The target is a bacterial protein region annotated as a DNA polymerase beta domain. The site is mostly helical, with a hydrophobic patch bordered by polar and charged side chains, and it takes in the loop at the target's N-terminus.

Target sequence: MAFKIKTIEDLKEFLKDYFKDKNVKIYLFGSRAYGNNSDFSDVDIAIDTEEDITECLTLLRYIIEESTLPYKVDFVDLKMAPHLKPIVYEKGQRWL

The starting design is a helical minibinder of 63 residues: NEIEKLLDALDEEERDRFFKRIDEELKKNGYANGDEIERIAYKNFRRYLEIMIRFLKRREEEQ

The predicted pose of the binder on its target:
Amino acid sequence: MAFKIKTIEDLKEFLKDYFKDKNVKIYLFGSRAYGNNSDFSDVDIAIDTEEDITECLTLLRYIIEESTLPYKVDFVDLKMAPHLKPIVYEKGQRWL
Amino acid sequence: NEIEKLLDALDEEERDRFFKRIDEELKKNGYANGDEIERIAYKNFRRYLEIMIRFLKRREEEQ
């Protein structure tokens, strides 16, 4: 059974619900946030949190991979990629 | 009850795919203890079913 997440806006709304009980900030970053994307560019999502989200990210990746979304979504825990923080904070689009 | 109905609708192949994928991903993230992996996988499966039920209910209300 596949989740019907068809658009990037659907993805945004799903993520707001998925993380509703966690203290996280979520940013769209990469080419789609900076205005240099193609129609089929990957969707790059940064998650900024002090919480350990390994378990919930594992499930989230499964849900999105099994969904009807026609884009590849890359989720990045900023704790594991701190070098991205400056550009995410400066040019990222805050979703949550 | 709603979780039981959803369990009846999921076939063995979908359940097996879920657990295999979660196990592989946890191992990629450095988990090595089998009991810990199994506990997390069952927790994720329960959460998956709860999310699916909530998602399906919202779509019924919108239609």

All structures here are computed, so every effect on binding is a prediction, not a measurement. Each variant makes one change to the parent, meaning the best binder so far.

## Variant 1: R59->E

Binder R59, in helix 3, lies against target K4, bringing two positive charges together. When R59->E is introduced, the predicted complex is about as tight as before, and the parent stays. The glutamate only grazes K4, while binder R47 gains contact with target Y18. Any relief from repulsion may be offset by lost packing.

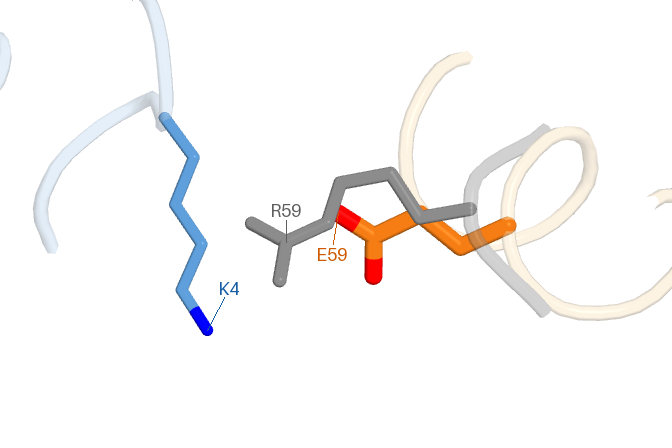
R59->E beside target K4, with the old side chain in gray, the new one in orange and target residues in blue. Each close-up shows one of several predicted models, with close polar atoms joined by dashes; only those that persist from model to model count as bonds in the text.

## Variant 2: L26->A

Binder L26, in helix 2, rests on target T58. Carrying L26->A, the design is predicted to be a far weaker binder than the parent. The model cannot place it reliably, so its contacts are unknown. Alanine probably removes bulk needed against the threonine or within the binder itself.

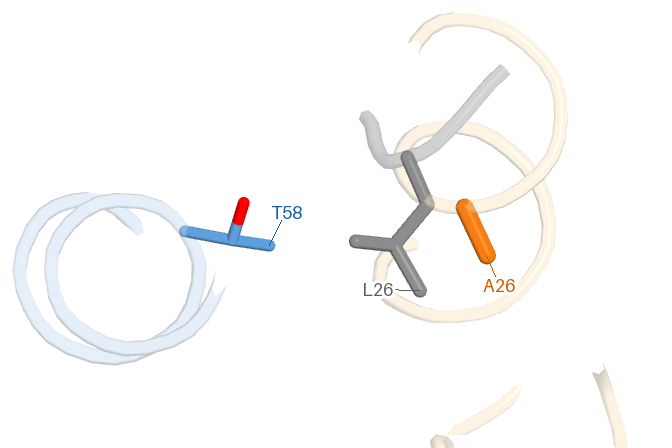
L26->A beside target T58.

## Variant 3: E25->R

Binder E25, in helix 2, touches target T58 and forms a salt bridge with target R61. When E25->R is introduced into the parent, predicted binding is essentially unchanged, and the change is not kept. The arginine touches both residues and pairs with target E65, while binder I22 and L56 gain contacts with target Y62 and M1, respectively. Repulsion from R61 may cancel these gains.

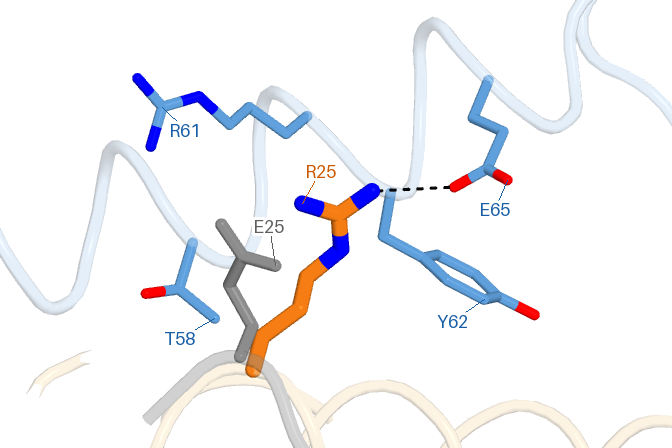
E25->R with target T58, R61, Y62 and E65.

## Variant 4: Y31->N

Binder Y31, in the loop between helices 2 and 3, leans on target T54. The Y31->N variant is dropped, as its predicted binding is far worse. No dependable bound arrangement emerges. A small amide probably cannot replace the ring's broad packing surface.

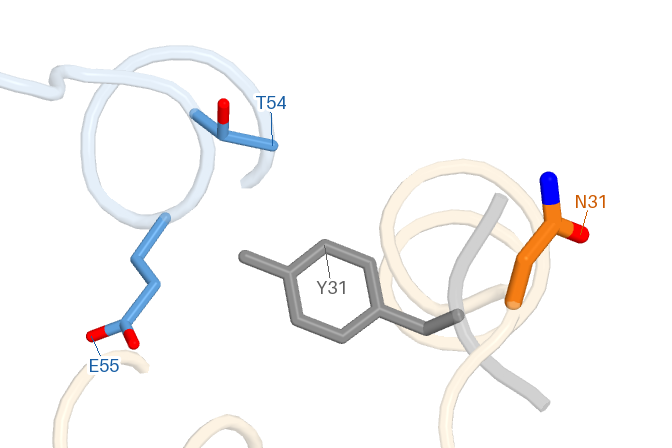
Y31->N, overlaid on the parent's pose, with target T54 and E55.

## Variant 5: N29->H

Binder N29, in helix 2, also touches target T54. N29->H is worth a look, because it impairs predicted binding. Histidine still touches T54, so the contacts do not explain the loss.

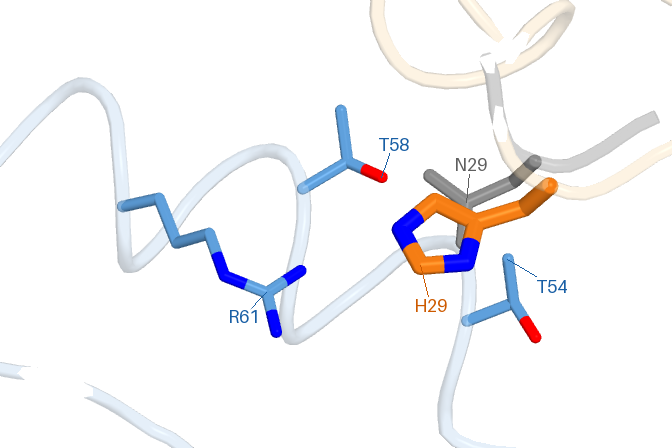
N29->H with target T54, T58 and R61.

## Variant 6: I40->L

Binder I40, in helix 3, sits against target E55. The complex with the I40->L variant is predicted to be much less tight than the parent's, and its geometry is uncertain. Leucine is the same size but branches farther from the backbone, which suggests that shape matters here.

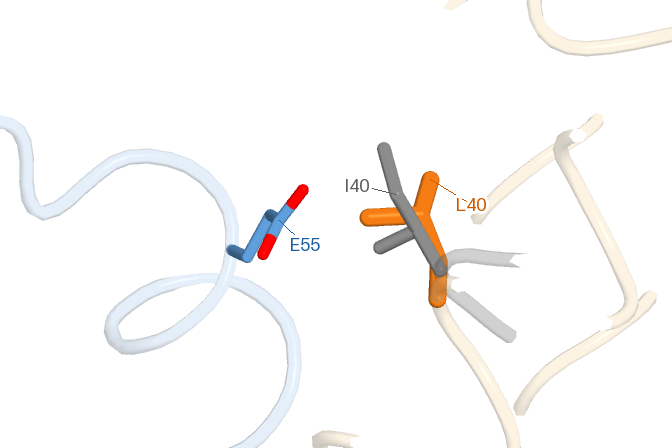
I40->L beside target E55.

## Variant 7: K43->G

Binder K43, in helix 3, forms a salt bridge with target E55. When K43->G is introduced, the modelled complex is far weaker, with no trustworthy placement of the binder. Glycine removes the charge and also tends to destabilize helices, so either effect could be responsible.

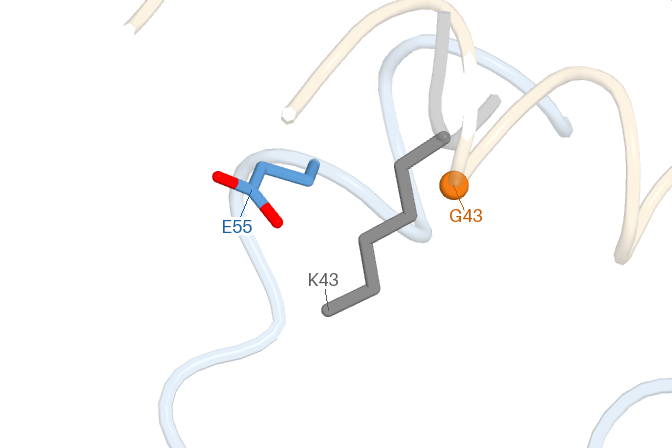
K43->G beside target E55.

## Variant 8: E25->D

The parent still has E25, which touches target T58 and pairs with target R61. Carrying E25->D, the design is predicted to be a stronger binder, and it becomes the parent. Aspartate keeps both interactions and adds a hydrogen bond to T58, although binder N29 loses contact with target T54. The shorter side chain seems to hold its carboxylate where it can serve both partners.

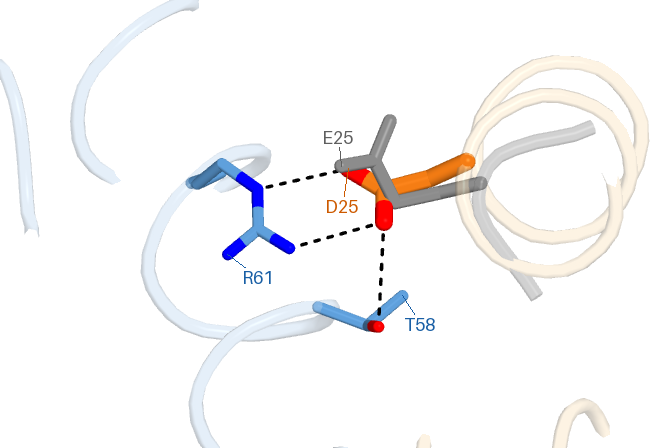
E25->D with target T58 and R61.

## Variant 9: R58->K

Binder R58, in helix 3, forms a salt bridge with target D17. When R58->K is introduced into the parent, computed binding hardly moves, so arginine stays. Lysine makes no lasting contact with the target, suggesting that this bridge contributes little.

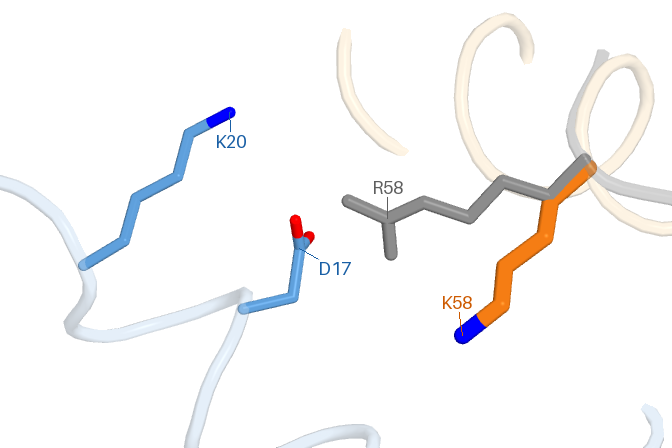
R58->K with target D17 and K20.

## Variant 10: M52->L

Binder M52, in helix 3, nestles against target M1 and F3. The M52->L variant is discarded, since it is predicted to bind far worse. Its position on the target is unresolved. Flexible, unbranched methionine may fit a space that branched leucine cannot.

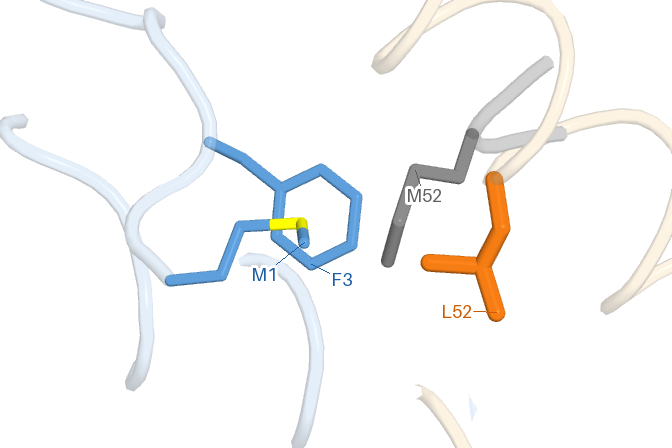
M52->L with target M1 and F3.

## Variant 11: Y48->I

Binder Y48, in helix 3, meets the hydrophobic patch at target F3, L59, Y62 and I63. Y48->I deserves attention, because it sharply impairs predicted binding. The model finds no convincing way to seat the variant. Isoleucine is hydrophobic, but probably lacks the reach and flat face needed to span the patch.

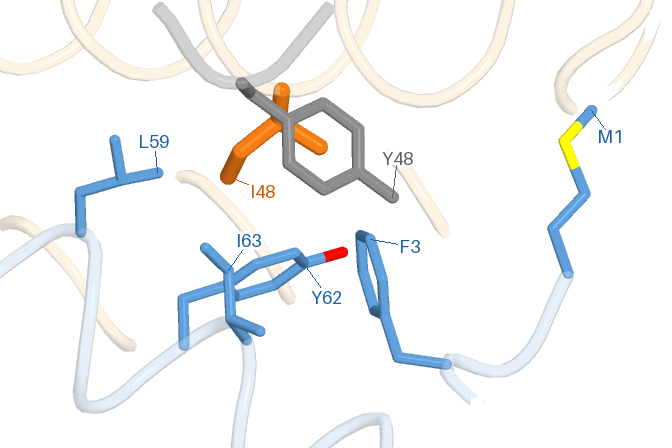
Y48->I with target M1, F3, L59, Y62 and I63.

## Variant 12: N44->L

Binder N44, in helix 3, hydrogen-bonds to the backbone of target E55 and touches target L59. The complex with the N44->L variant is predicted to be tighter than the parent's, so this change is carried forward alongside E25->D.

Leucine lies against target E55, T58 and L59. Elsewhere, binder I51 gains contact with target I63, and binder R47 loses a hydrogen bond to the backbone of target Y18. Broader nonpolar packing, which can involve the carbon atoms of glutamate and threonine, apparently outweighs the lost hydrogen bonds.

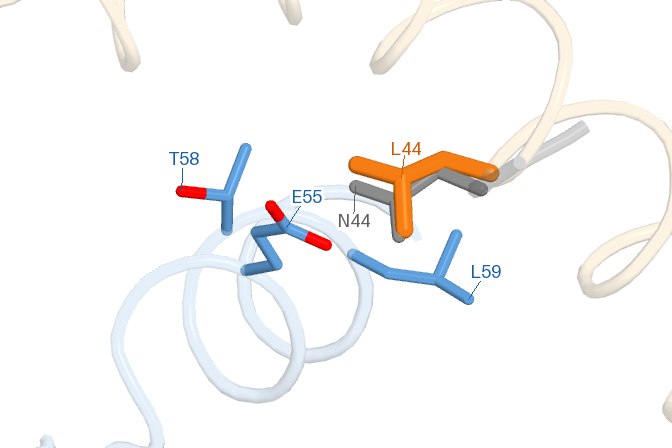
N44->L with target E55, T58 and L59.

## Variant 13: N29->R

In this parent, binder N29 again touches target T54. When N29->R is introduced, the predicted complex is about as tight as before, and asparagine stays. Arginine keeps the T54 contact but brings its charge near target R61, which probably offers no advantage.

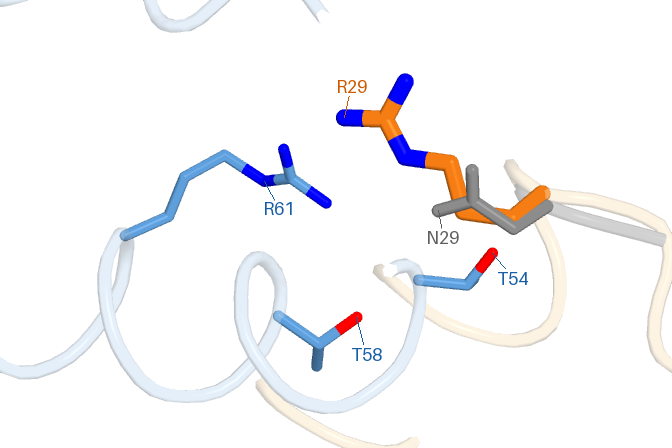
N29->R with target T54, T58 and R61.

## Variant 14: I51->L

Binder I51, in helix 3, contacts target F3, F14, Y18 and I63. Carrying I51->L, the design is expected to bind much like the parent, which is retained. Leucine keeps F3 and Y18 but loses F14 and I63. The remaining hydrophobic contact seems to be enough.

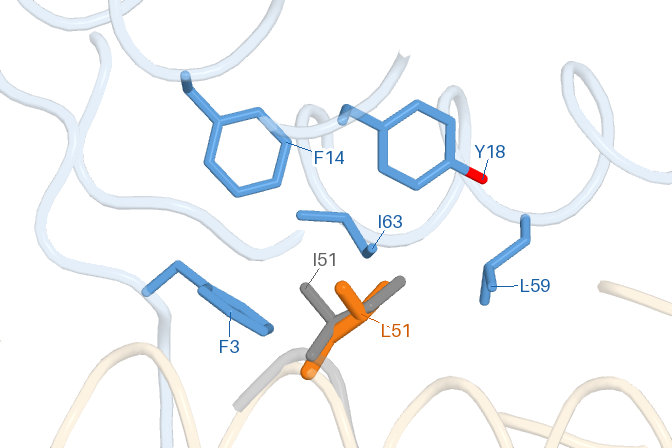
I51->L with target F3, F14, Y18, L59 and I63.

## Variant 15: Y48->E

Binder Y48 still spans target F3, L59, Y62 and I63. When Y48->E is introduced into the parent, predicted binding is greatly weakened, and no reliable complex is found. As with isoleucine, losing the ring is the likely cause, and burying a charge among nonpolar residues would add to the cost.

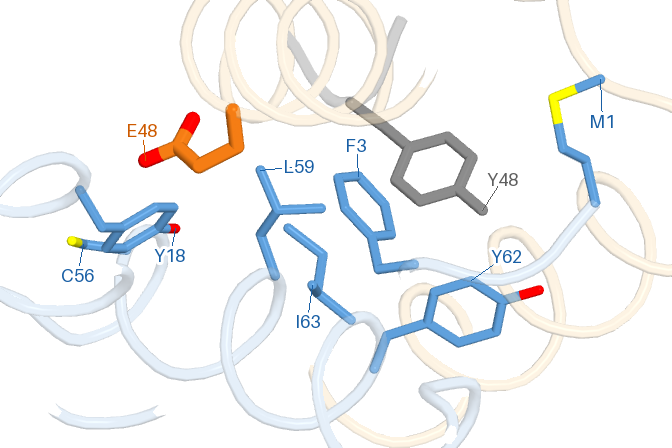
Y48->E, overlaid on the parent's pose, with target residues including F3, L59, Y62 and I63.

## Variant 16: I40->V

Binder I40 rests against target E55. The I40->V variant brings no clear gain or loss in predicted binding and is not kept. Valine preserves the contact. Binder Y31 trades target T54 for packing and a hydrogen bond with E55, and binder R59 comes near the like charge of target K4. Valine shares isoleucine's branching at the beta carbon, which may explain why it is tolerated where leucine is not.

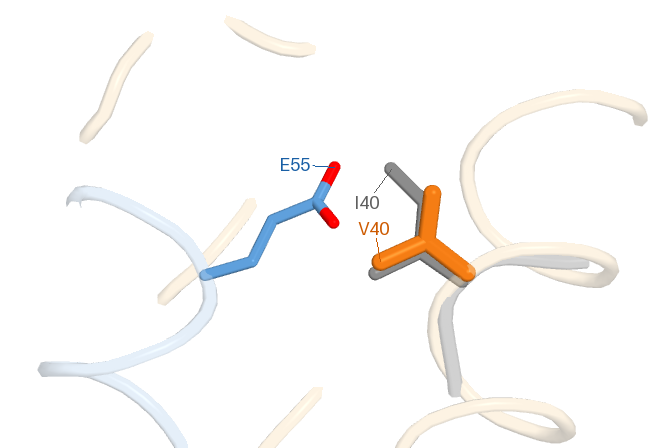
I40->V beside target E55.

## Variant 17: I22->N

Binder I22, in helix 2, touches target T58. I22->N is instructive, because it weakens predicted binding. Asparagine keeps T58 and also reaches target Y62, yet a polar amide probably suits this spot less well, since burying it means giving up bonds to water.

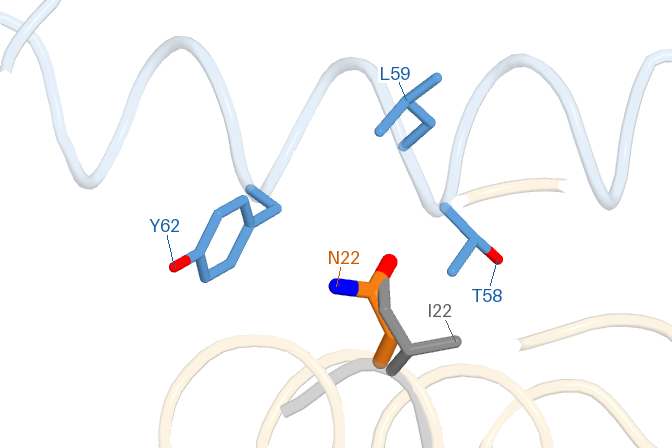
I22->N with target T58, L59 and Y62.

## Variant 18: R54->Q

Binder R54, in helix 3, pairs with target D17 but lies near the positive target K20. The complex with the R54->Q variant is predicted to be about as tight as the parent's, and the parent stands. Glutamine has no persistent target contact, so the lost attraction and lost repulsion may balance.

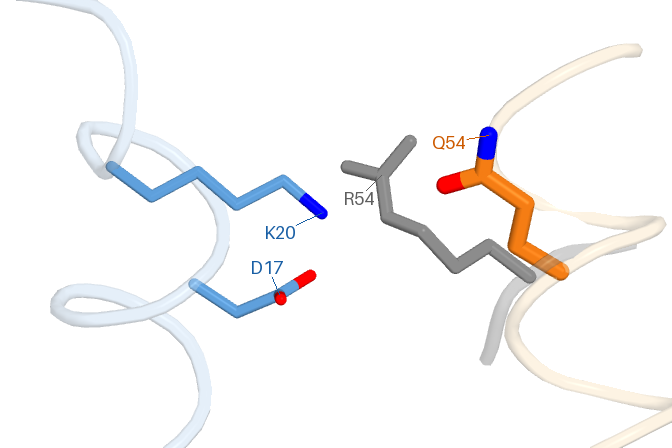
R54->Q with target D17 and K20.

## What the target wants

The best design carries E25->D and N44->L. It is predicted to bind far better than the starting design, and its interface is modelled with confidence.

Final sequence: NEIEKLLDALDEEERDRFFKRIDEDLKKNGYANGDEIERIAYKLFRRYLEIMIRFLKRREEEQ

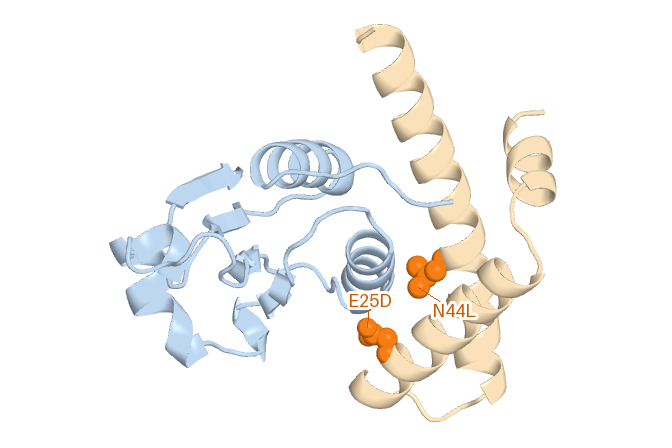
The final complex, with the target in pale blue, the binder in pale orange and the changed side chains, D25 and L44, as orange spheres.

The predictions favor a hydrophobic center on binder helix 3. They prefer tyrosine at 48 across target F3, L59, Y62 and I63, methionine at 52 against target M1 and F3, and leucine at 44 against target E55, T58 and L59. Binder position 51 accepts either isoleucine or leucine.

Around target T58, they favor sizable nonpolar side chains at binder positions 22 and 26, with aspartate at 25 also reaching target R61. Near target T54 and E55, they favor keeping binder Y31, K43 and a beta-branched residue at 40. The charged binder positions 54, 58 and 59 each tolerate the one replacement tried.

The changes to avoid in the binder, according to these models, are removing the rings at 31 and 48, truncating 26 or 43, and placing asparagine at 22 or histidine at 29. Leucine at 40 or 52 is also strongly disfavored, which suggests that these positions need a side chain of the matching shape as well as a nonpolar one.